A glutamate on an exposed loop marks this site on a winged helix-turn-helix transcriptional regulator from Pseudomonadota. Near it lie more acidic residues, a helix bearing leucines and arginines, and a proline-containing tail. The binder is a nanobody, numbered sequentially along its chain. Every structure and every effect on binding described here is computed, not measured.

Target sequence: MKAIAHPLRLKILCVLGEDQVSVQEIVEAVGTSQSNISQHLAILRDKGILSARKDANRVFYRVSDRRTLRLILLMREVFCGIPAPT

Starting nanobody: QVQLVESGGGLVQAGGSLRLSCAASGFTVSTITMYWYRQAPGKEREWVAAIYSRLESEEYADSVKGRFTISRDNAKNTVYLQMNSLKPEDTAVYYCYVFRLKQYWGQGTQVTVSA

This is the structural model for those sequences.
Amino acid sequence: MKAIAHPLRLKILCVLGEDQVSVQEIVEAVGTSQSNISQHLAILRDKGILSARKDANRVFYRVSDRRTLRLILLMREVFCGIPAPT
Amino acid sequence: QVQLVESGGGLVQAGGSLRLSCAASGFTVSTITMYWYRQAPGKEREWVAAIYSRLESEEYADSVKGRFTISRDNAKNTVYLQMNSLKPEDTAVYYCYVFRLKQYWGQGTQVTVSA
Repeated sequence: MKAIAHPLRLKILCVLGEDQVSVQEIVEAVGTSQSNISQHLAILRDKGILSARKDANRVFYRVSDRRTLRLILLMREVFCGIPAPT
Repeated sequence: QVQLVESGGGLVQAGGSLRLSCAASGFTVSTITMYWYRQAPGKEREWVAAIYSRLESEEYADSVKGRFTISRDNAKNTVYLQMNSLKPEDTAVYYCYVFRLKQYWGQGTQVTVSA
């Protein structure tokens, strides 16, 4: 719970959802520095919330814990905002 | 490039059924959460249904539970919305939606349910 209470980590989790996403893609979607994103990804990985996979010169992350995934998907509806097109 | 194309809308009498299709390209529907939304004239877009991939489950808005079923066909990379026992209040433009790094919406398909 505390690991996902940080605004930036919540945004990362919203971007991931059920998907597997490269670090570069996360940086582009979230819109902050790569070093800042990597720091938060490491925290989430160390807590067992995310897992990483290396493929050639890219690193991909996904939510690895099923209970956390369920929580994120519930949060995604309420907190991530699936905004209507304007 | 991600694209979503809805089809299957039309005019149907109350109590009738329709099946909407959402053909996807640029990503694989089996690996990500897919959604249906709808928007009636003069109202905000509202969530209708979701199909989850790794959680292997579906969710529905209270207003459609028991009448609508979301499903997917991985071979066709397509998501469906089976709508049964339709009511005039189901009249709306129905949109397929995915969040893959950013929002993607289809153009929508009109469903009109007459009394």

That glutamate is the target's E18. At the start, the binder's T33 in CDR1 and residues 53 to 55 in CDR2 hydrogen-bond to it. CDR3 reaches the target's V15, D19, V21 and E25, while framework residues meet the tail. All swaps are in the binder, and the starting design is the first lead.

Round 1 combines S53D, Y97L and R100N, and the calculation disfavors the result. The variant has no reliable placement on the target. In the lead, S53 hydrogen-bonds to the target's E18, Y97 rests on its I82, and R100 forms salt bridges with its D19 and E25. Adding a negative charge and removing a positive one near these acids could both hurt, but the swaps cannot be judged separately.

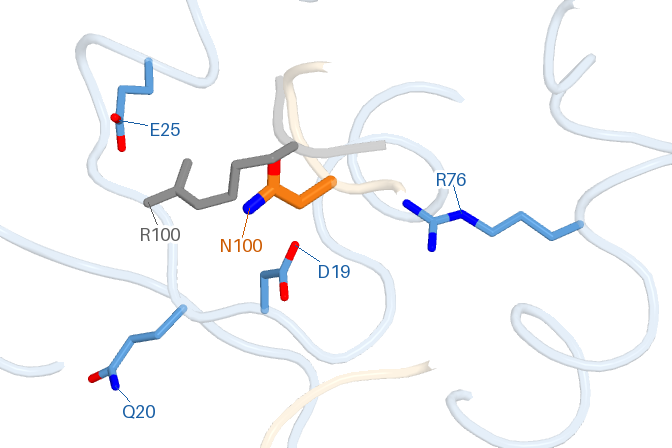
R100N near the target's D19, E25 and R76, with the old side chain in gray, the new one in orange and target residues in blue. These views use one predicted model apiece and draw its polar contacts as dashes; a bond that most other predictions lack is treated as absent in the text.

Round 2 tries T33N alone, for a predicted loss. The threonine hydrogen-bonds to the target's E18. Asparagine can donate such a bond too, yet in this background the model cannot place the binder with confidence, and the contacts do not say why.

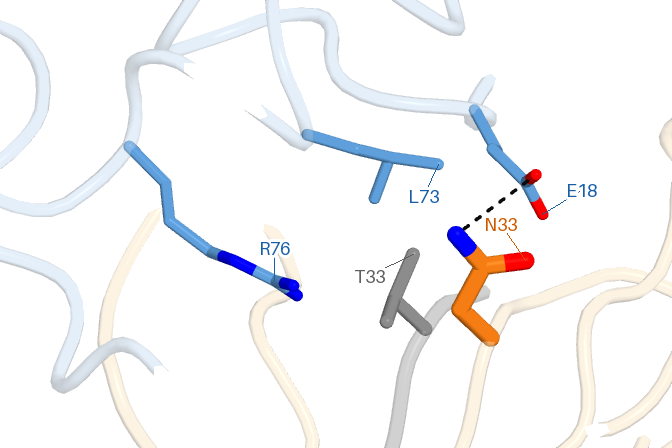
T33N beside the target's E18, L73 and R76.

In round 3, L55I leaves predicted affinity about level, and the lead stays. Isoleucine keeps the backbone hydrogen bond to the target's E18 and still lies against its L69, R70 and L73, though contact with R66 goes. This helical patch seems to accept either aliphatic shape.

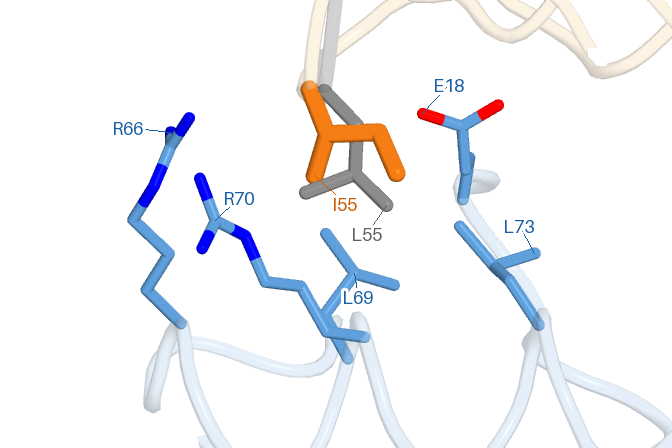
L55I among the target's E18, R66, L69, R70 and L73.

Round 4 makes R100Y, with no real change in silico and no new lead. The salt bridges to the target's D19 and E25 give way to a ring lying against D19. A positive charge here is apparently dispensable, perhaps because packing compensates.

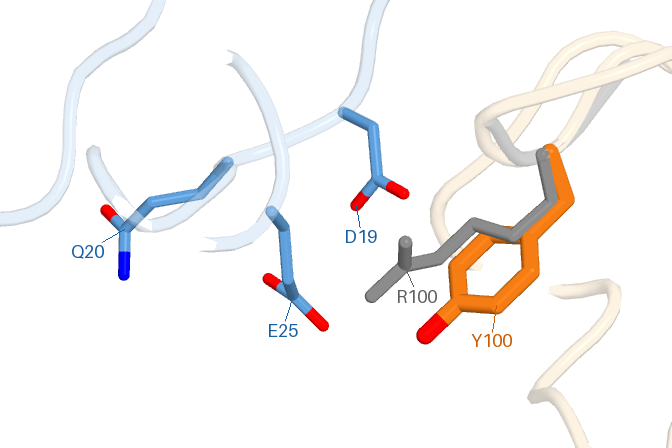
R100Y near the target's D19, Q20 and E25.

Y52I, F99R and R100L come together in round 5, and the variant underperforms in silico. Its position is uncertain. The lead's Y52 touches the target's E18 and L73, and F99 sits against its V15 and R76. Both rings disappear along with the salt bridges of R100, and the new arginine may be repelled by R76.

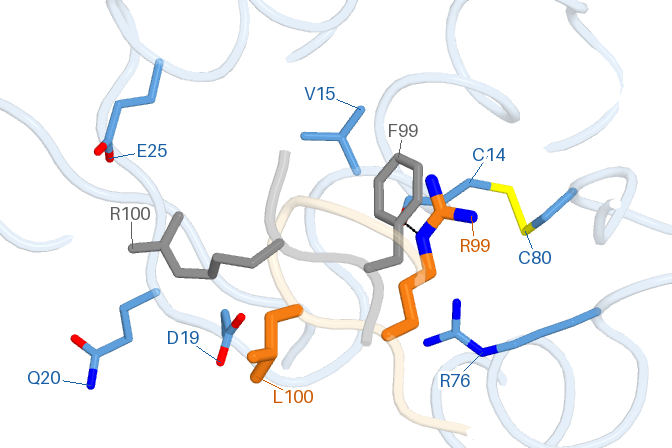
F99R and R100L near the target's V15, D19, E25 and R76.

Round 6 brings T33Q, L55N and L101V, and predicted affinity is much lower. No dependable complex emerges. The swaps lengthen a hydrogen-bonding partner of the target's E18, put a polar amide against its L69 and L73, and shorten the CDR3 leucine that reaches its V21 and E25. Any of these could contribute.

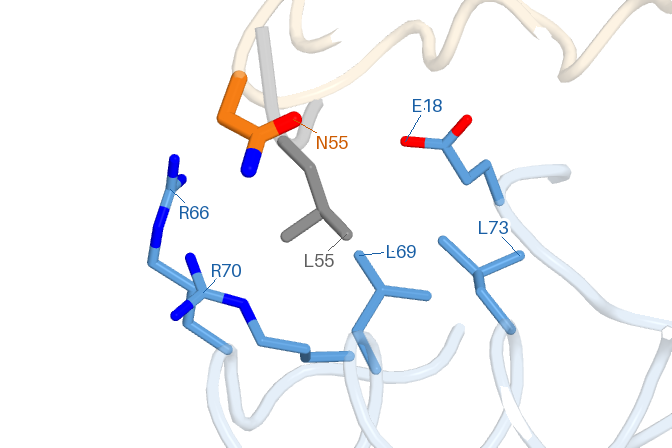
L55N, laid onto the earlier design's pose, with the target's R66, L69, R70 and L73.

With F99P in round 7, the binder is less likely to bind, by the model. The phenylalanine covers the target's V15 and R76, whereas the variant finds no settled position. Proline has far less reach and constrains the backbone, so lost packing or a distorted CDR3 may be responsible.

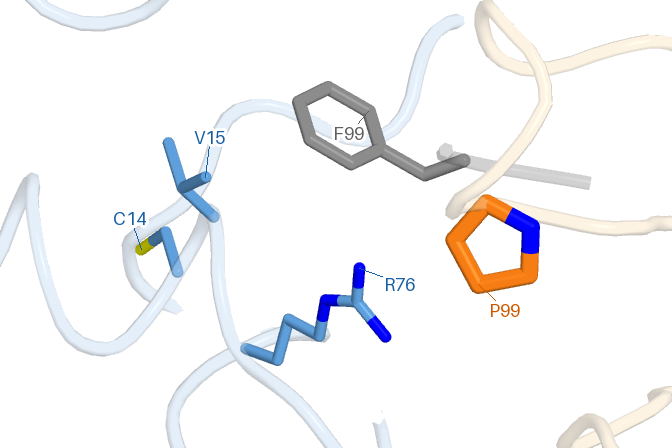
F99P facing the target's C14, V15 and R76.

Round 8 joins Y52W, S53G and L101F, at a large predicted loss. The model offers no trustworthy arrangement. Glycine removes the hydroxyl that bonds to the target's E18, while bulkier side chains must fit by its L73 and V21. Crowding and a looser CDR2 are both plausible.

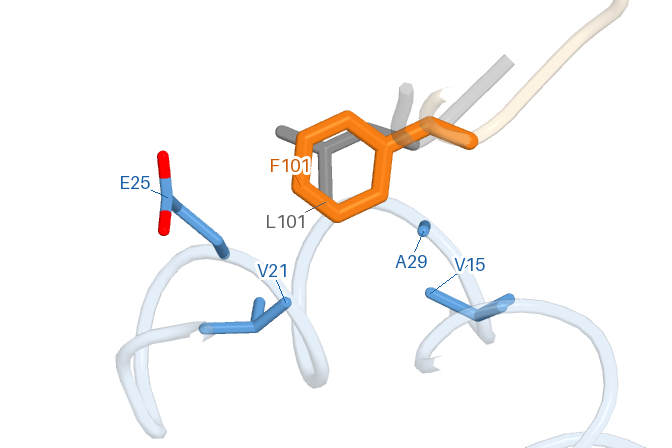
L101F near the target's V15, V21, E25 and A29.

Round 9 tests R100K, which the calculation favors, making it the current lead. Lysine keeps the salt bridge to the target's D19 and gives up the one to E25. Elsewhere, the binder's Y35 gains a hydrogen bond to the target's R76. The slimmer charged tip may let the binder seat better, and pairing with E25 looks unnecessary.

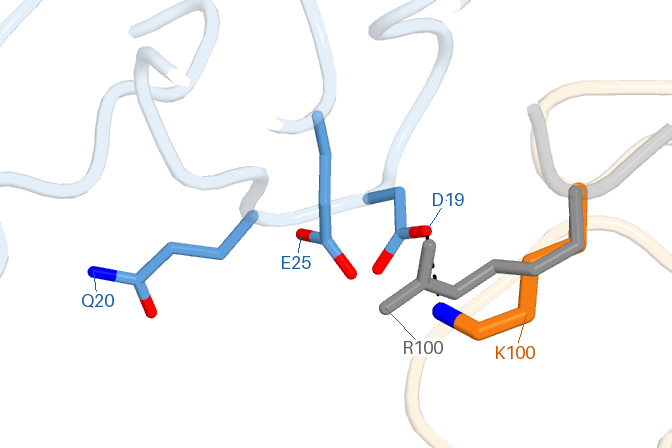
R100K beside the target's D19, Q20 and E25.

T31H, S57L and Q103D make up round 10 and yield a predicted gain, so all are carried forward. Histidine, like the threonine before it, only grazes the target's E18 and D19. L57 brings CDR2 into faint contact with the target's R70, and D103 gives up the glutamine's contact with its P83. The binder's R54 now also leans on E18, while the Y35 bond to R76 disappears. These modest shifts do not clearly explain the gain.

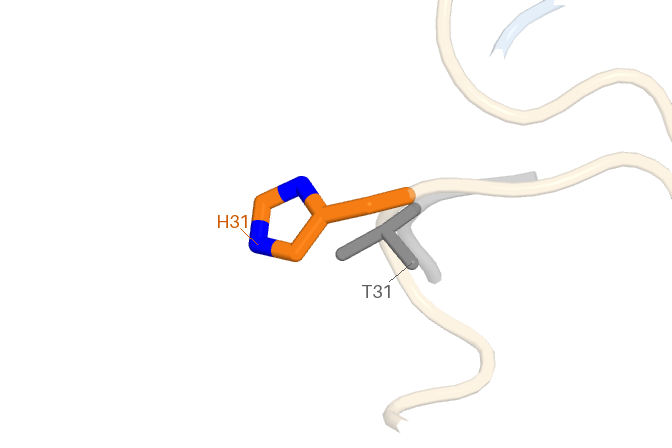
T31H, with no target residue close enough to be drawn.

Round 11 applies Y52V, R54D and L55P, and the variant is strongly disfavored by the calculation. It cannot be placed reliably. The lead's R54 bonds to the target's E18 and the backbone of V63, and lies along R62 and L69. Aspartate is much shorter and brings a negative charge toward E18. Proline at 55 cannot donate a backbone hydrogen bond, and valine removes the ring at 52, so much of the CDR2 contact is plausibly disturbed at once.

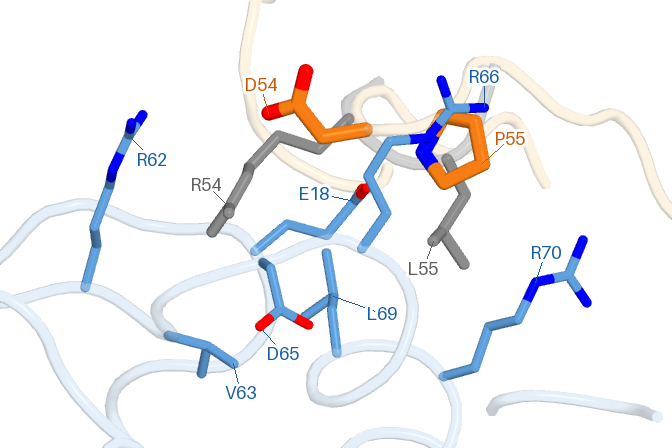
R54D and L55P, laid onto the earlier design's pose, near the target's E18, R62, V63, R66 and L69.

In round 12, I32Y, Y97L and L101F underperform by a wide margin in silico. The bound geometry is unresolved. The lead's I32 touches the target's D19, Y97 skims its tail, and L101 meets its V21 and E25. L101F now appears in another losing combination, which suggests limited room there without proving it.

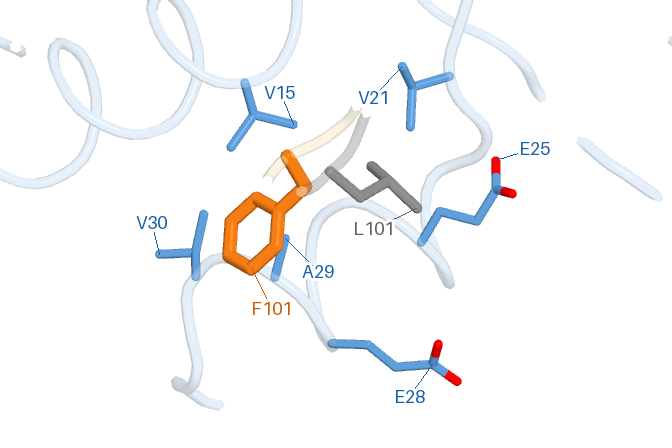
L101F, laid onto the earlier design's pose, with the target's V15, V21, E25 and A29.

Round 13 introduces S53N, R54N and E56P, and predicted affinity falls steeply. Again no pose is credible. The binder's 53 and 54 hold the target's E18 through their backbone, while E56 only brushes its R66. Asparagine lacks the arginine's reach toward V63, and proline may bend the loop out of register.

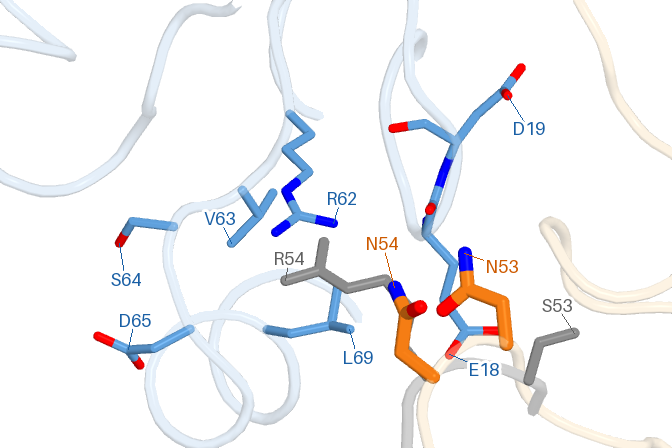
R54N and S53N, laid onto the earlier design's pose, near the target's E18, R62, V63 and L69.

After I32N, L55H and L101R in round 14, the model rates binding as far less likely and leaves the placement in doubt. Aliphatic side chains that meet the target's D19, its L69 and L73, and its V21 all turn polar or charged. Lost hydrophobic contact is a reasonable inference, though no single swap can be blamed.

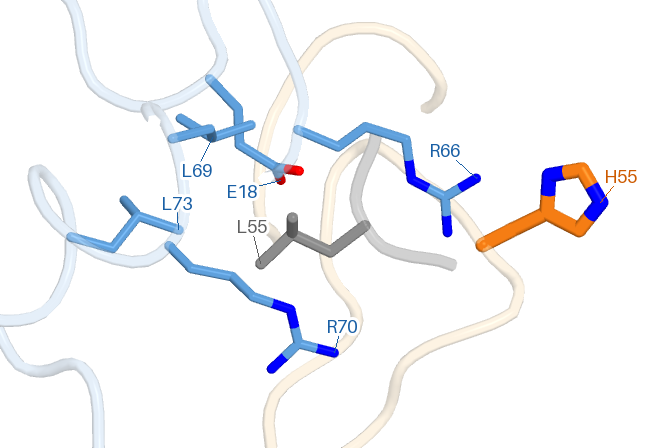
L55H, laid onto the earlier design's pose, with the target's R66, L69, R70 and L73.

Round 15 combines S30D, T33N and K102G, which outperform the current lead in silico and are all kept. Positions 30 and 102 make no lasting contact before or after. N33 lies against the target's E18 and hydrogen-bonds to it through both side chain and backbone. The binder's I32 also settles on E18, and R54 bonds to that residue's backbone, while S53 lets go. The binder's Y52 leaves E18 and L73 for the tail at P83. T33N alone is a predicted loss in round 2, so its value seems to depend on the accompanying or earlier swaps.

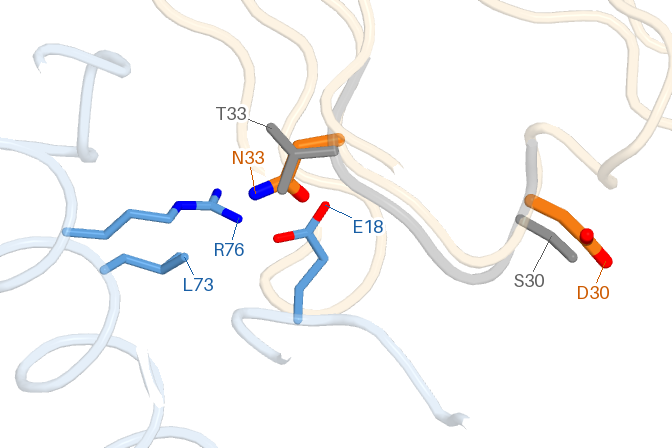
T33N and S30D, with the target's E18, L73 and R76.

Round 16 makes the single swap L57E, and the predicted loss is large. The leucine only lightly touches the target's R70 and P85, yet the variant has no convincing pose. Glutamate might have paired with R70, and so slight a contact does little to explain the drop. One possibility is that another charge beside the binder's E56 and E58 unsettles the approach to the tail.

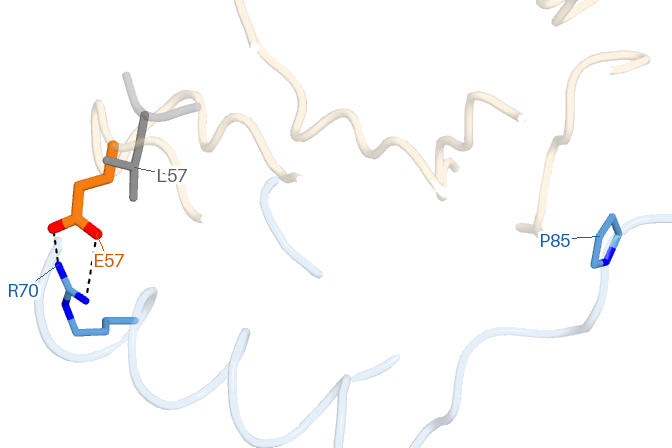
L57E near the target's R70 and P85.

I32L, L55P and L57S, in round 17, are heavily disfavored by the calculation. The model settles on no clear complex. In the lead, I32 rests on the target's E18, and L55 spans its R66, L69, R70 and P85, with L57 alongside. Losing both leucines probably thins the contact between helix and tail, although the change at 32 may matter too.

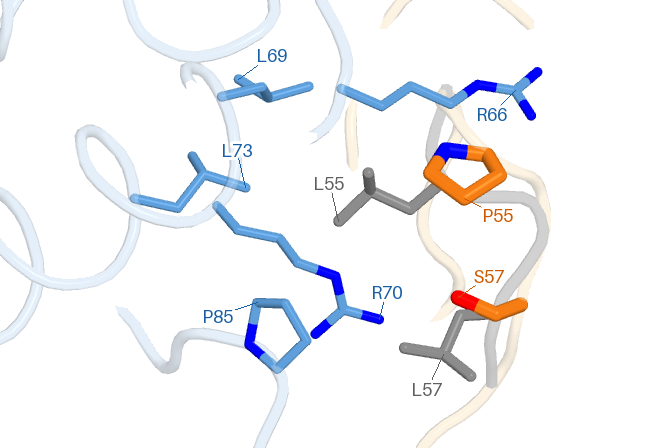
L55P and L57S, laid onto the earlier design's pose, near the target's R66, L69, R70 and P85.

Round 18 tries N33K, Y52V and K100E, and predicted affinity is far lower, with the binder's position undetermined. Lysine offers the target's E18 an opposite charge but may be too long for the asparagine's close fit. Valine cannot reproduce the tyrosine's hydrogen bond to the target's P83 backbone and would cover less of A84 and P85. Glutamate puts a like charge where K100 pairs with the target's D19.

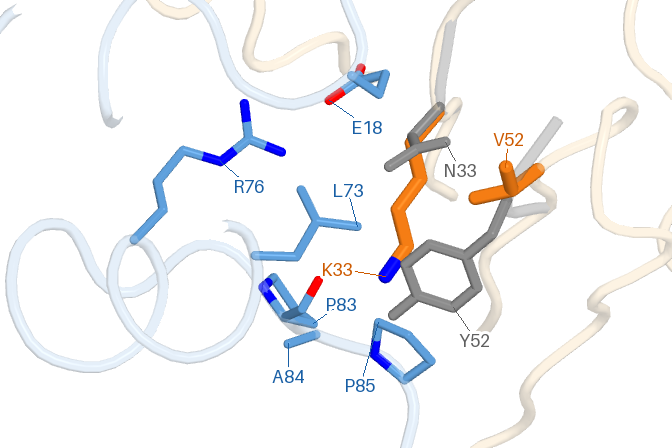
N33K and Y52V, laid onto the earlier design's pose, near the target's E18, P83, A84 and P85.

Round 19 makes I32V, a large predicted loss. Isoleucine sits against the target's E18, whereas valine, one carbon smaller, just skims E18 and D19. The binder's S53 and R54 regain backbone hydrogen bonds to E18, but R54 loses its bond to that residue's backbone. The extra carbon may help hold this arrangement, though the drop is surprising for so small a change.

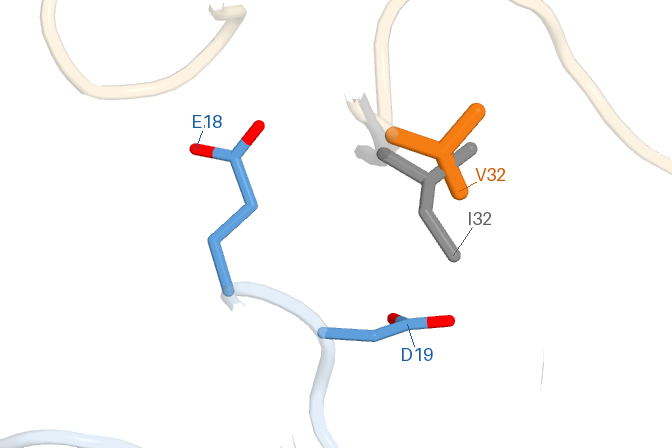
I32V beside the target's E18 and D19.

The best design overall is the lead from round 15, carrying S30D, T31H, T33N, S57L, R100K, K102G and Q103D. The calculation favors it strongly over the start and is confident in its interface.

Final nanobody: QVQLVESGGGLVQAGGSLRLSCAASGFTVDHINMYWYRQAPGKEREWVAAIYSRLELEEYADSVKGRFTISRDNAKNTVYLQMNSLKPEDTAVYYCYVFKLGDYWGQGTQVTVSA

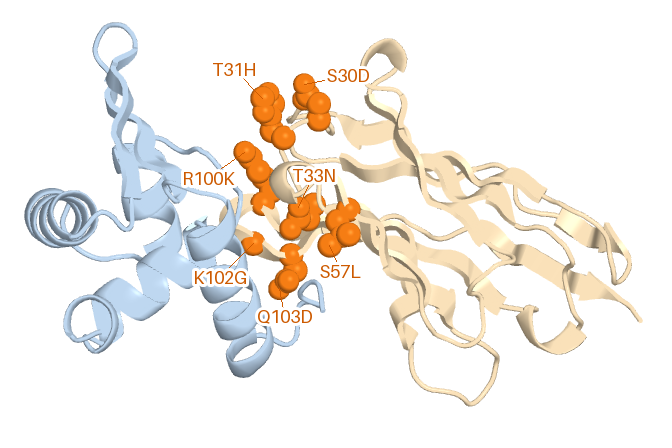
The final complex, with the target in pale blue, the binder in pale orange and side chains that differ from the start as orange spheres.

For this target, the predictions favor a binder that encloses E18, with isoleucine at 32 against it, asparagine at 33 bonding to it in the final background, and arginine at 54 reaching the backbones of E18 and V63. They favor an aliphatic residue at 55 on the target's L69 and R70, and leucine at 57. The target's tail, I82 to T86, is met by the binder's aromatic Y35, W47, Y52 and Y97 and by hydrogen bonds from Y35, Y52 and E59, although no swap tests these alone. In CDR3, the preferred set is phenylalanine at 99 on the target's V15, lysine at 100 paired with its D19, and leucine at 101 against its V21, E25 and A29.

The clearest things to avoid, by the model, are valine at 32, glutamate at 57 and proline at 99. Combinations that put acids near the target's E18 and D19, prolines in CDR2, polar residues at 55 or small residues at 52 also fare poorly in silico, but the blame there is shared.